# Changing a minibinder for a phosphoesterase, residue by residue

The target is a phosphoesterase from Desulfurobacteriaceae, or possibly one domain of it. The site is an exposed β-strand with its neighbouring strands and loops, which a 66-residue minibinder meets with its first helix and fourth strand.

Target sequence: MKIAVVSDSHDNLSKIEEFAKIVNSEDIDLVIHCGDFVSPFSIKLLLSKLKCDFIGVFGNNDGEVAGLLKISGGLLEKTPIYKEIDGKRFAIMHEPFFVDSLSKSADFDYILYGHTHKLDTRVINGCQIINPGELCGYLTGKSTFVILDTFQRFVEVRVL

Starting binder: SRRRRLIREVFEEIARQLRPMARSSVRVVSSDGVREIVVFPSRDGRYIDTVILTDRGVTIRIERLR

In silico complex, binder last:
């Protein structure tokens, strides 16, 4: 199963469109967004373009909660969330709460987070940690996301 | 190109993050300089991290050893 992990899009509409175009042109089964869309319009744009399934969590800058819930059709959830996807155990959050401890617990195969705008691809005790960096590119000058393959167990950092 | 430079920066950042956890590293560059691979055998000898520079980004693979 191929999953695109993305975060911190911060209303960068052109990068959101570019991201969706890449995802739709490849065999991506699911997008997981780790938070900080900011406006309801930016998530509306993303969801209108995507052809695959979507999971998203609220970030610390997602203050338009009612609007984001309404526009997303209820797809955004309060962090942290725990999911089983393709037989793998996922922890999905925005702010990195207890990532090191959770990775050592052996309870998760993947821990996904955002917030810091910094890439993280560490493997600790067999747990793949992923921060995809920022889609917006405003803080680092780099717009990135991550493709993971749960079957082949590889990670690809994509640069836009 | 700007995008190629940014991909290089990501590649070097990931390599820097992996180096302390490796006992050594081997770097191989293609003749045209477009592709580059760095191989990091783990300190405990149980796995190898491979970081691959591509035209689209950076791939990380882990191979477990016996």
């Amino acid at each position: 199963m191929k999953i695109a992990v993305v975060s911190d899009s911060h209303d960068n509409l052109s990068k959101i469109e570019e991201f969706a175009k890449i995802v739709n042109s490849e065999d991506i089964d699911l997008v997981i967004h780790c938070g900080d869309f900011v406006s309801p319009f930016s998530i509306k744009l993303l969801l209108s373009k995507l052809k695959c399934d979507f999971i998203g969590v609220f970030g610390n800058n997602d203050g338009e909660v009612a609007g984001l819930l309404k526009i997303s059709g209820g797809l955004l959830e309060k962090t942290p969330i725990y999911k089983e996807i393709d037989g793998k155990r996922f922890a999905i959050m925005h702010e990195p709460f207890f990532v090191d401890s959770l990775s050592k617990s052996a309870d998760f195969d993947y821990i996904l987070y955002g917030h810091t705008h910094k890439l993280d691809t560490r493997v600790i005790n067999g747990c793949q940690i992923i921060n995809p960096g920022e889609l917006c590119g405003y803080l680092t000058g780099k717009s990135t996301f991550v493709i993971l393959d749960t079957f082949q167990r590889f990670v690809e950092v994509r640069v836009l | 190109s700007r995008r190629r430079r940014l991909i290089r920066e990501v590649f070097e950042e990931i390599a820097r993050q992996l180096r302390p956890m490796a006992r050594s590293s081997v770097r191989v560059v293609s003749s045209d300089g477009v592709r580059e691979i760095v191989v990091f055998p783990s300190r405990d000898g149980r796995y190898i991290d491979t970081v691959i520079l591509t035209d689209r980004g950076v791939t990380i693979r882990i191979e477990r050893l016996r």

Every structure and binding outcome here is computed, not measured. Each candidate is made from, and compared with, the best binder so far, called the working design. All changes are to the binder.

## 1. p.Leu6Phe

Leu6, in the binder's helix, packs against target Lys142. What is the binding outcome of p.Leu6Phe?

Prediction: greatly impaired binding. The ring reaches target Gly141 as well as Lys142, but binder Arg2, Val10 and Ile60 all lose contacts. Phenylalanine may be too bulky to let the helix sit properly. Leucine stays.

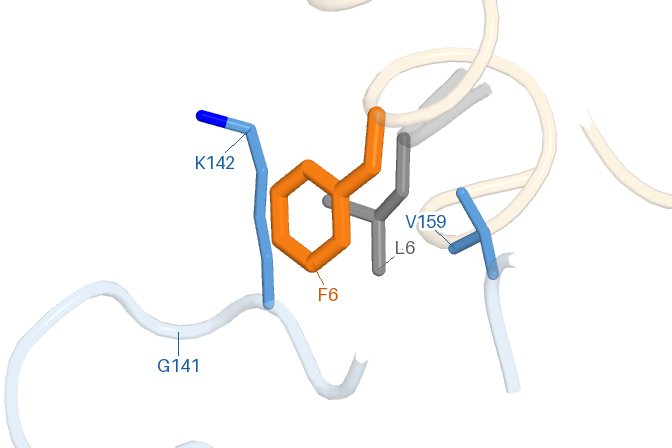
The p.Leu6Phe change near target Gly141, Lys142 and Val159, with the old side chain gray, the new one orange and target residues blue. Each close-up shows one of several predicted models, with close polar atoms joined by dashes; some don't hold up in repeat predictions, and the text doesn't count them.

## 2. p.Arg2Lys

Near the start of the helix, Arg2 hydrogen-bonds to the backbone of target Gly141. How is binding affected by p.Arg2Lys?

Prediction: it isn't, really. Lysine keeps the charge but finds no lasting contact, so that hydrogen bond seems dispensable. The working design is unchanged.

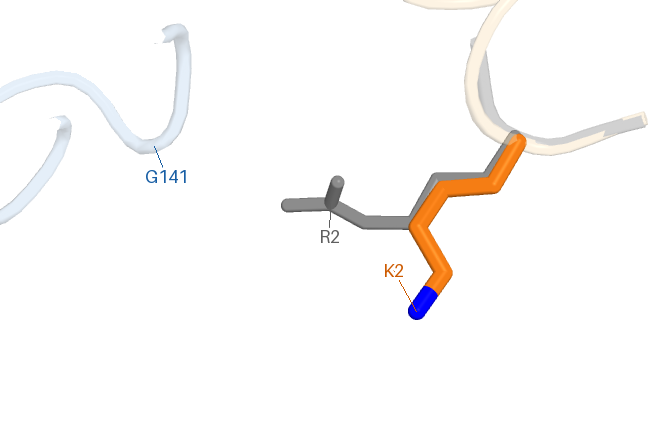
The p.Arg2Lys change beside target Gly141.

## 3. p.Glu13Tyr

Glu13, further along the helix, has no consistent contact with the target. Does p.Glu13Tyr make a better, worse or equivalent binder?

Prediction: equivalent. Tyrosine lies against target Leu119 and hydrogen-bonds to its backbone, but these additions bring no clear benefit. The change is not kept.

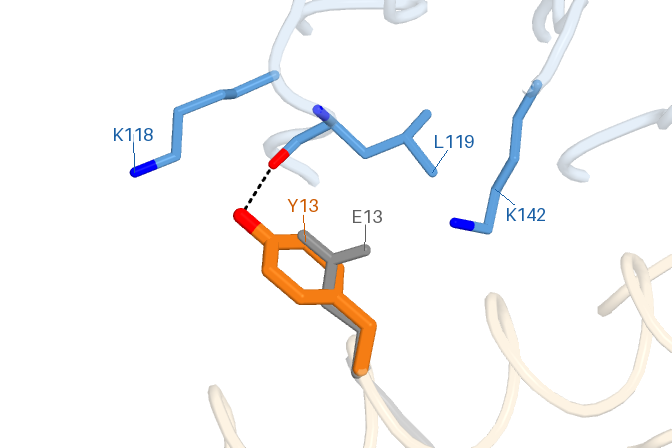
The p.Glu13Tyr change with target Lys118, Leu119 and Lys142.

## 4. p.Arg3Ala

Arg3, in the helix, hydrogen-bonds to the backbone of target Val159. What is the consequence of p.Arg3Ala for binding?

Prediction: sharply reduced binding. The binder can no longer be placed reliably on the target, so any explanation is tentative. Alanine may be too short to support this end of the interface. Arginine stays.

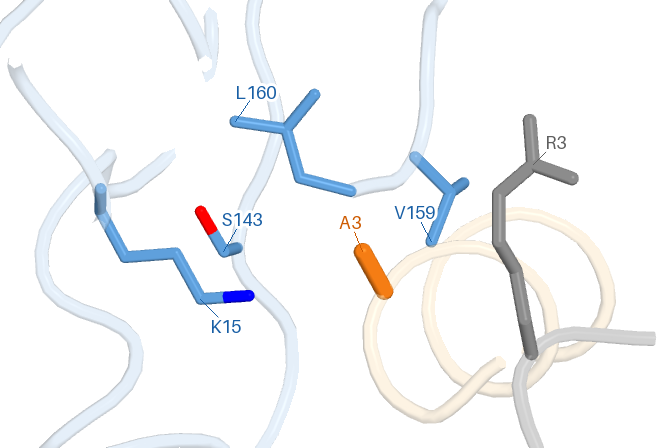
The p.Arg3Ala variant laid onto the earlier design's pose, near target Lys15, Ser143, Val159 and Leu160.

## 5. p.Ile62Pro

Ile62, in the binder's fourth strand, rests against target Val123. How would you characterise the outcome of p.Ile62Pro?

Prediction: improved binding. Proline still touches Val123, and although binder Arg56 stops packing against target Arg158, the helix engages more fully. Its Ile14 meets target Val157, Gln17 hydrogen-bonds to the backbone of target Leu119, and Leu18 reaches target Arg122. A more compact residue at 62 may let the helix settle closer. This becomes the working design.

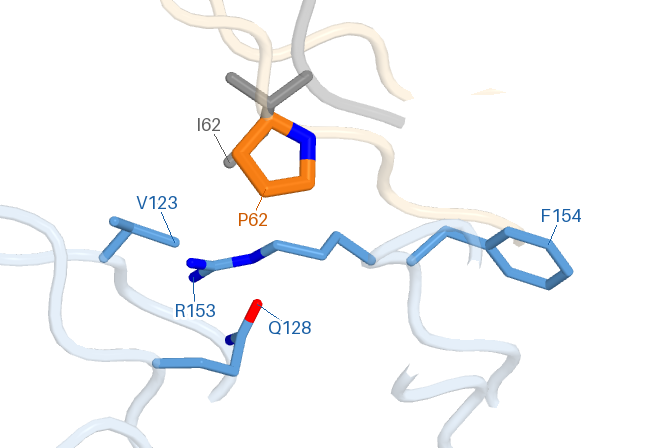
The p.Ile62Pro change among target Val123, Gln128, Arg153 and Phe154.

## 6. p.Pro62Ser

The new Pro62 sits on target Val123. What does p.Pro62Ser do to binding?

Prediction: very little. Serine keeps that contact, while binder Arg56 gains a hydrogen bond and Arg3 loses one. Small size probably matters more here than proline's ring. The working design keeps proline.

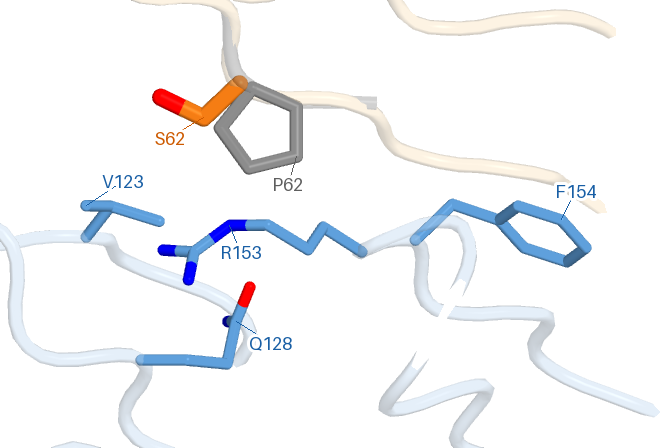
The p.Pro62Ser change among target Val123, Gln128, Arg153 and Phe154.

## 7. p.Leu6Gln/p.Arg56Asp

Leu6 now packs against target Lys142 and Val159. Arg56, in a binder loop, forms a salt bridge with target Glu26 but lies near the like-charged target Arg158. Is p.Leu6Gln/p.Arg56Asp better, worse or equivalent?

Prediction: a worse binder. Gln6 keeps Lys142 and hydrogen-bonds to the backbone of target Gly141, but leaves Val159. Asp56 touches Arg158, and the salt bridge is gone. Binder Ile14 and Leu18 also lose contacts. Either the lost hydrophobic packing or the reversed charge could be responsible, and neither change is kept.

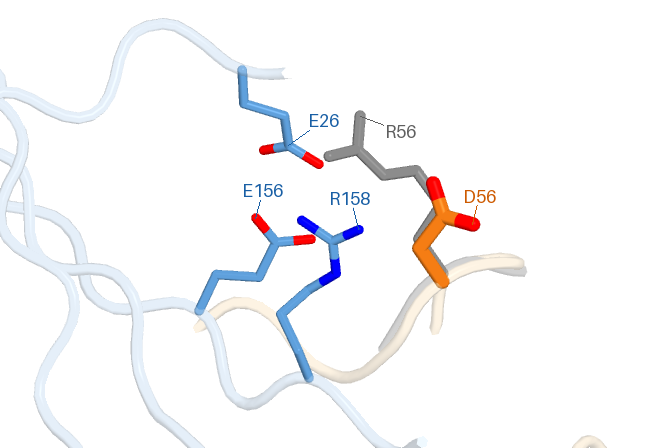
The p.Arg56Asp change with target Glu26, Glu156 and Arg158.

## 8. p.Arg46Lys/p.Val58Met

Loop residue Arg46 only grazes target Asn125, while Val58, in the fourth strand, pairs backbone to backbone with target Val157. What follows for binding from p.Arg46Lys/p.Val58Met?

Prediction: reduced binding. Lys46 has no stable contact, and Met58 preserves the pairing. In the helix, Val10 shifts from target Val157 to Val159, and Arg3 and Leu6 lose contacts. Methionine may be crowding the helix, though this pair cannot establish that. Both changes are dropped.

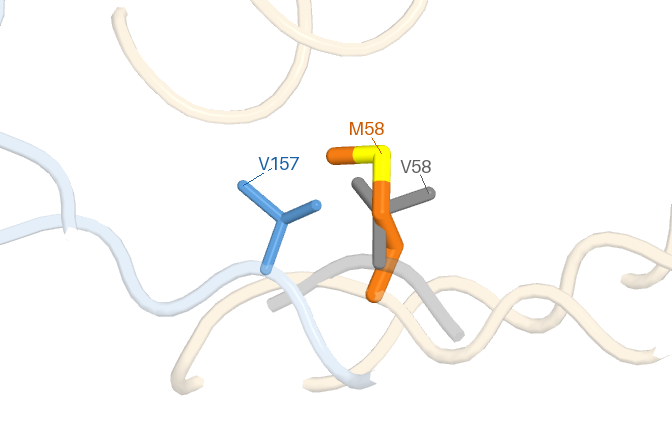
The p.Val58Met change beside target Val157.

## 9. p.Leu6Glu

Leu6 spans target Lys142 and Val159. What binding outcome does p.Leu6Glu give?

Prediction: impaired binding. Glutamate touches Lys142 without forming a salt bridge, and loses Val159. Binder Arg2 also ends up near the like-charged target Lys15. Despite the nearby lysine, this spot appears to suit a medium-sized hydrophobic side chain, so leucine stays.

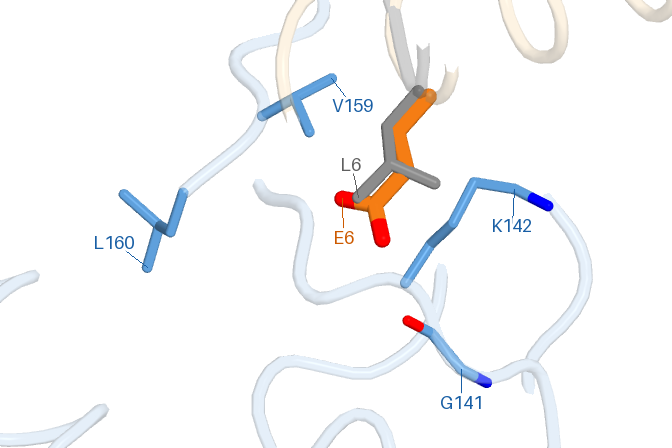
The p.Leu6Glu change with target Gly141, Lys142, Val159 and Leu160.

## 10. p.Leu18Phe

Leu18, late in the helix, leans on target Arg122. How does p.Leu18Phe affect binding?

Prediction: negatively. The ring finds no steady partner. Binder Gln17 and Arg56 gain contacts, but Met21 comes off target Arg122 and Pro62 off target Val123. In this sequence, the larger residue seems to unsettle that end of the interface. The working design stands.

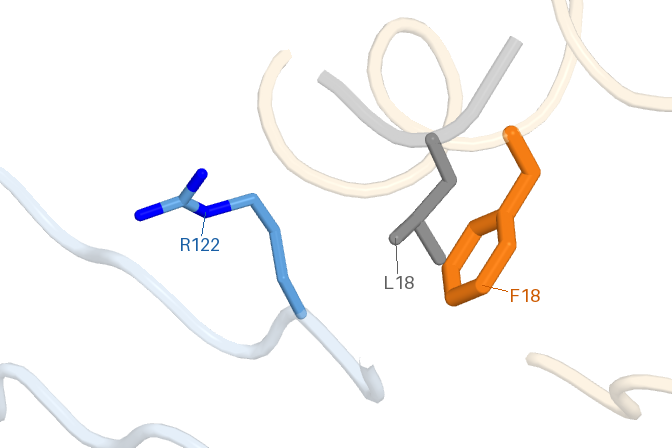
The p.Leu18Phe change beside target Arg122.

## 11. p.Arg56Gln

Arg56 pairs with target Glu26 while sitting close to target Arg158. Is p.Arg56Gln a better binder, a worse one or an equivalent one?

Prediction: a worse binder. Glutamine removes the like-charge encounter, packing against Arg158 and hydrogen-bonding to it, but gives up the salt bridge. The attraction to Glu26 probably outweighs any repulsion, and arginine stays.

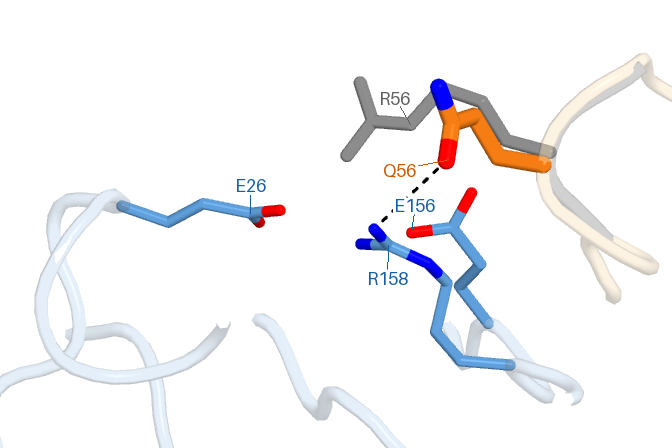
The p.Arg56Gln change with target Glu26, Glu156 and Arg158.

## 12. p.Leu18Phe/p.Asp49Asn

Leu18 contacts target Arg122, and Asp49, in the binder's third strand, just brushes target Val123. What is the binding consequence of p.Leu18Phe/p.Asp49Asn?

Prediction: enhanced binding. Phe18 now packs against target Thr121 and Arg122, and binder Gln17 gains a hydrogen bond to the Thr121 backbone. Asn49 remains only lightly in touch with Val123.

Since p.Leu18Phe alone is predicted to hurt, p.Asp49Asn makes the difference when the ring is present, though it is never tested by itself. Removing a charge near a hydrophobic patch might help the ring settle, but Asn49's own contacts don't explain the result. Both changes enter the working design.

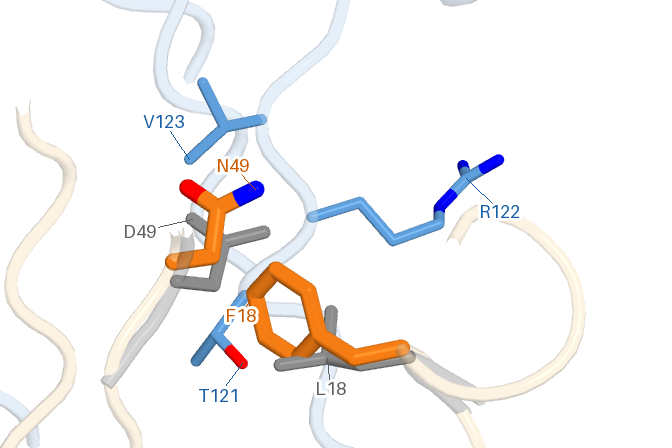
The p.Leu18Phe/p.Asp49Asn pair with target Thr121, Arg122 and Val123.

## 13. p.Arg3Leu/p.Tyr47Trp

Arg3 now makes only glancing contact with target Val159, and Tyr47, in the third strand, lies on target Gly126. How does binding turn out with p.Arg3Leu/p.Tyr47Trp?

Prediction: essentially unchanged. Leu3 packs against Val159, and Trp47 still covers Gly126. Unless the effects cancel, both swaps are tolerated, which suggests that position 3 needs some bulk more than it needs arginine. Neither is adopted.

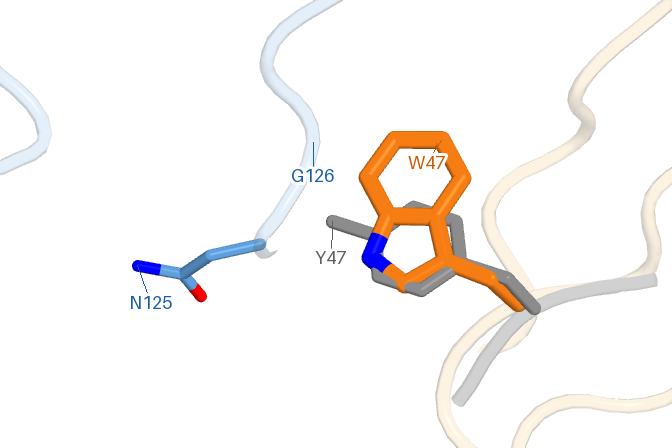
The p.Tyr47Trp change beside target Asn125 and Gly126.

## 14. p.Arg2Gln/p.Pro62Gly

Arg2 is at the fringe of target Gly141, and Pro62 packs against target Val123. How is binding affected by p.Arg2Gln/p.Pro62Gly?

Prediction: negatively. Gln2 makes no regular contact. Gly62 forms a backbone hydrogen bond with target Arg153 but leaves Val123, while binder Phe18 loses target Arg122 and Tyr47 loses target Gly126. Glycine may be too small or flexible here, although the change at position 2 could contribute. Both are discarded.

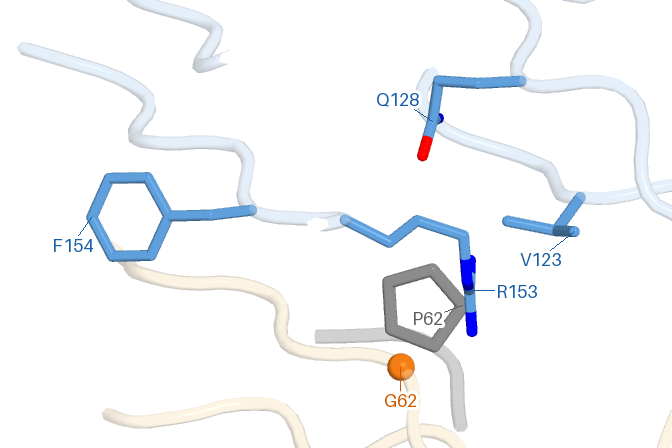
The p.Pro62Gly change among target Val123, Gln128, Arg153 and Phe154.

## 15. p.Val58Met

Val58 pairs with the backbone of target Val157. On its own, does p.Val58Met give a better, worse or equivalent binder?

Prediction: a much worse binder. Methionine keeps the pairing and adds packing against Val157, but binder Val10 moves off that residue and Leu6 loses target Lys142 and Val159. New contacts from binder Glu13 do not compensate. As in candidate 8, the longer side chain seems to take space the helix needs. Valine stays.

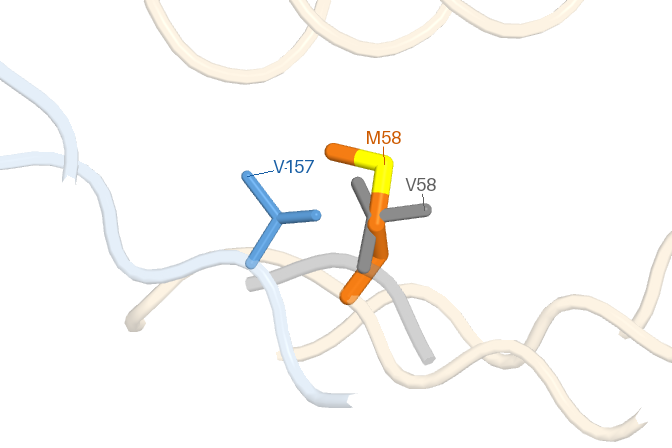
The p.Val58Met change beside target Val157.

## 16. p.Val10Ala/p.Ile60Leu

In the helix, Val10 nestles among target Leu119, Lys142 and Val157. In the fourth strand, Ile60 packs against target Thr121 and Val155 and pairs with the latter's backbone. What does p.Val10Ala/p.Ile60Leu mean for binding?

Prediction: reduced binding. Ala10 reaches only Lys142. Leu60 retains Thr121 and the backbone pairing but no longer packs against Val155. Both changes thin the hydrophobic centre, which probably explains the decline, though their shares cannot be separated. Neither is carried forward.

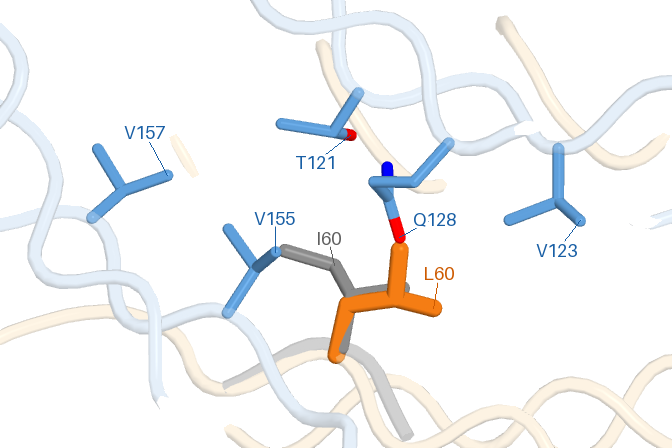
The p.Ile60Leu change among target Thr121, Val123, Gln128, Val155 and Val157.

## 17. p.Arg56Met/p.Val58Phe

Arg56 now forms salt bridges with target Glu26 and Glu156 and lies against target Arg158. Val58 pairs with target Val157. What is the binding outcome of p.Arg56Met/p.Val58Phe?

Prediction: greatly impaired binding. Met56 touches Arg158 and pairs with the backbone of target Val159, but cannot make salt bridges. Phe58 keeps its pairing and packs on Val157, while binder Leu6 loses target Lys142 and Val159, and Val10 loses target Leu119. Lost charge and crowding plausibly both contribute. The changes are rejected.

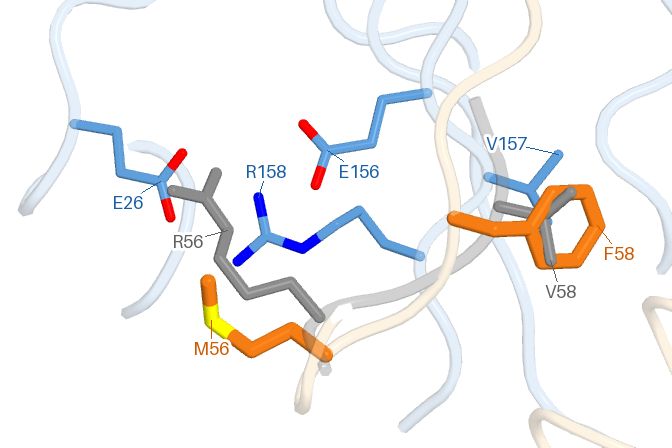
The p.Arg56Met/p.Val58Phe pair with target Glu26, Glu156, Val157 and Arg158.

## The resulting design

The best design overall is candidate 12, carrying p.Leu18Phe/p.Asp49Asn/p.Ile62Pro. It is predicted to bind far better than the starting binder, and its interface is modelled with confidence.

Final binder: SRRRRLIREVFEEIARQFRPMARSSVRVVSSDGVREIVVFPSRDGRYINTVILTDRGVTIRPERLR

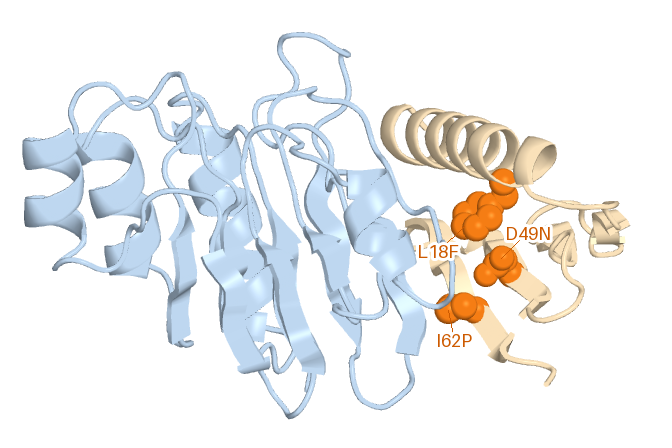
The final complex, with the target pale blue, the binder pale orange and side chains that differ from the start as orange spheres.

## What this target wants from a binder

The predictions favor a strand that pairs with target Val155 and Val157 through binder positions 60 and 58, beside a helix that covers target Leu119, Lys142, Val157 and Val159. Closely fitting aliphatic side chains carry this centre: binder Leu6, Ile7, Val10, Ile14 and Ile60, with a compact valine at 58.

At one end, they favor binder Arg56 facing target Glu26 and Glu156, and something larger than alanine at position 3. At the other, they favor a small residue at 62, proline or serine, against target Val123. Nearby, binder Gln17 hydrogen-bonds to the target backbone, and Phe18 packs on target Thr121 and Arg122, though the ring is favored only in company with Asn49.

The predictions argue against aromatic or polar residues at 6, extra bulk at 58 and loss of the positive charge at 56. With less certainty, they also disfavor glycine at 62 and thinner packing at 10 and 60. A new contact is of little use here if it pushes the helix off the ones it already has.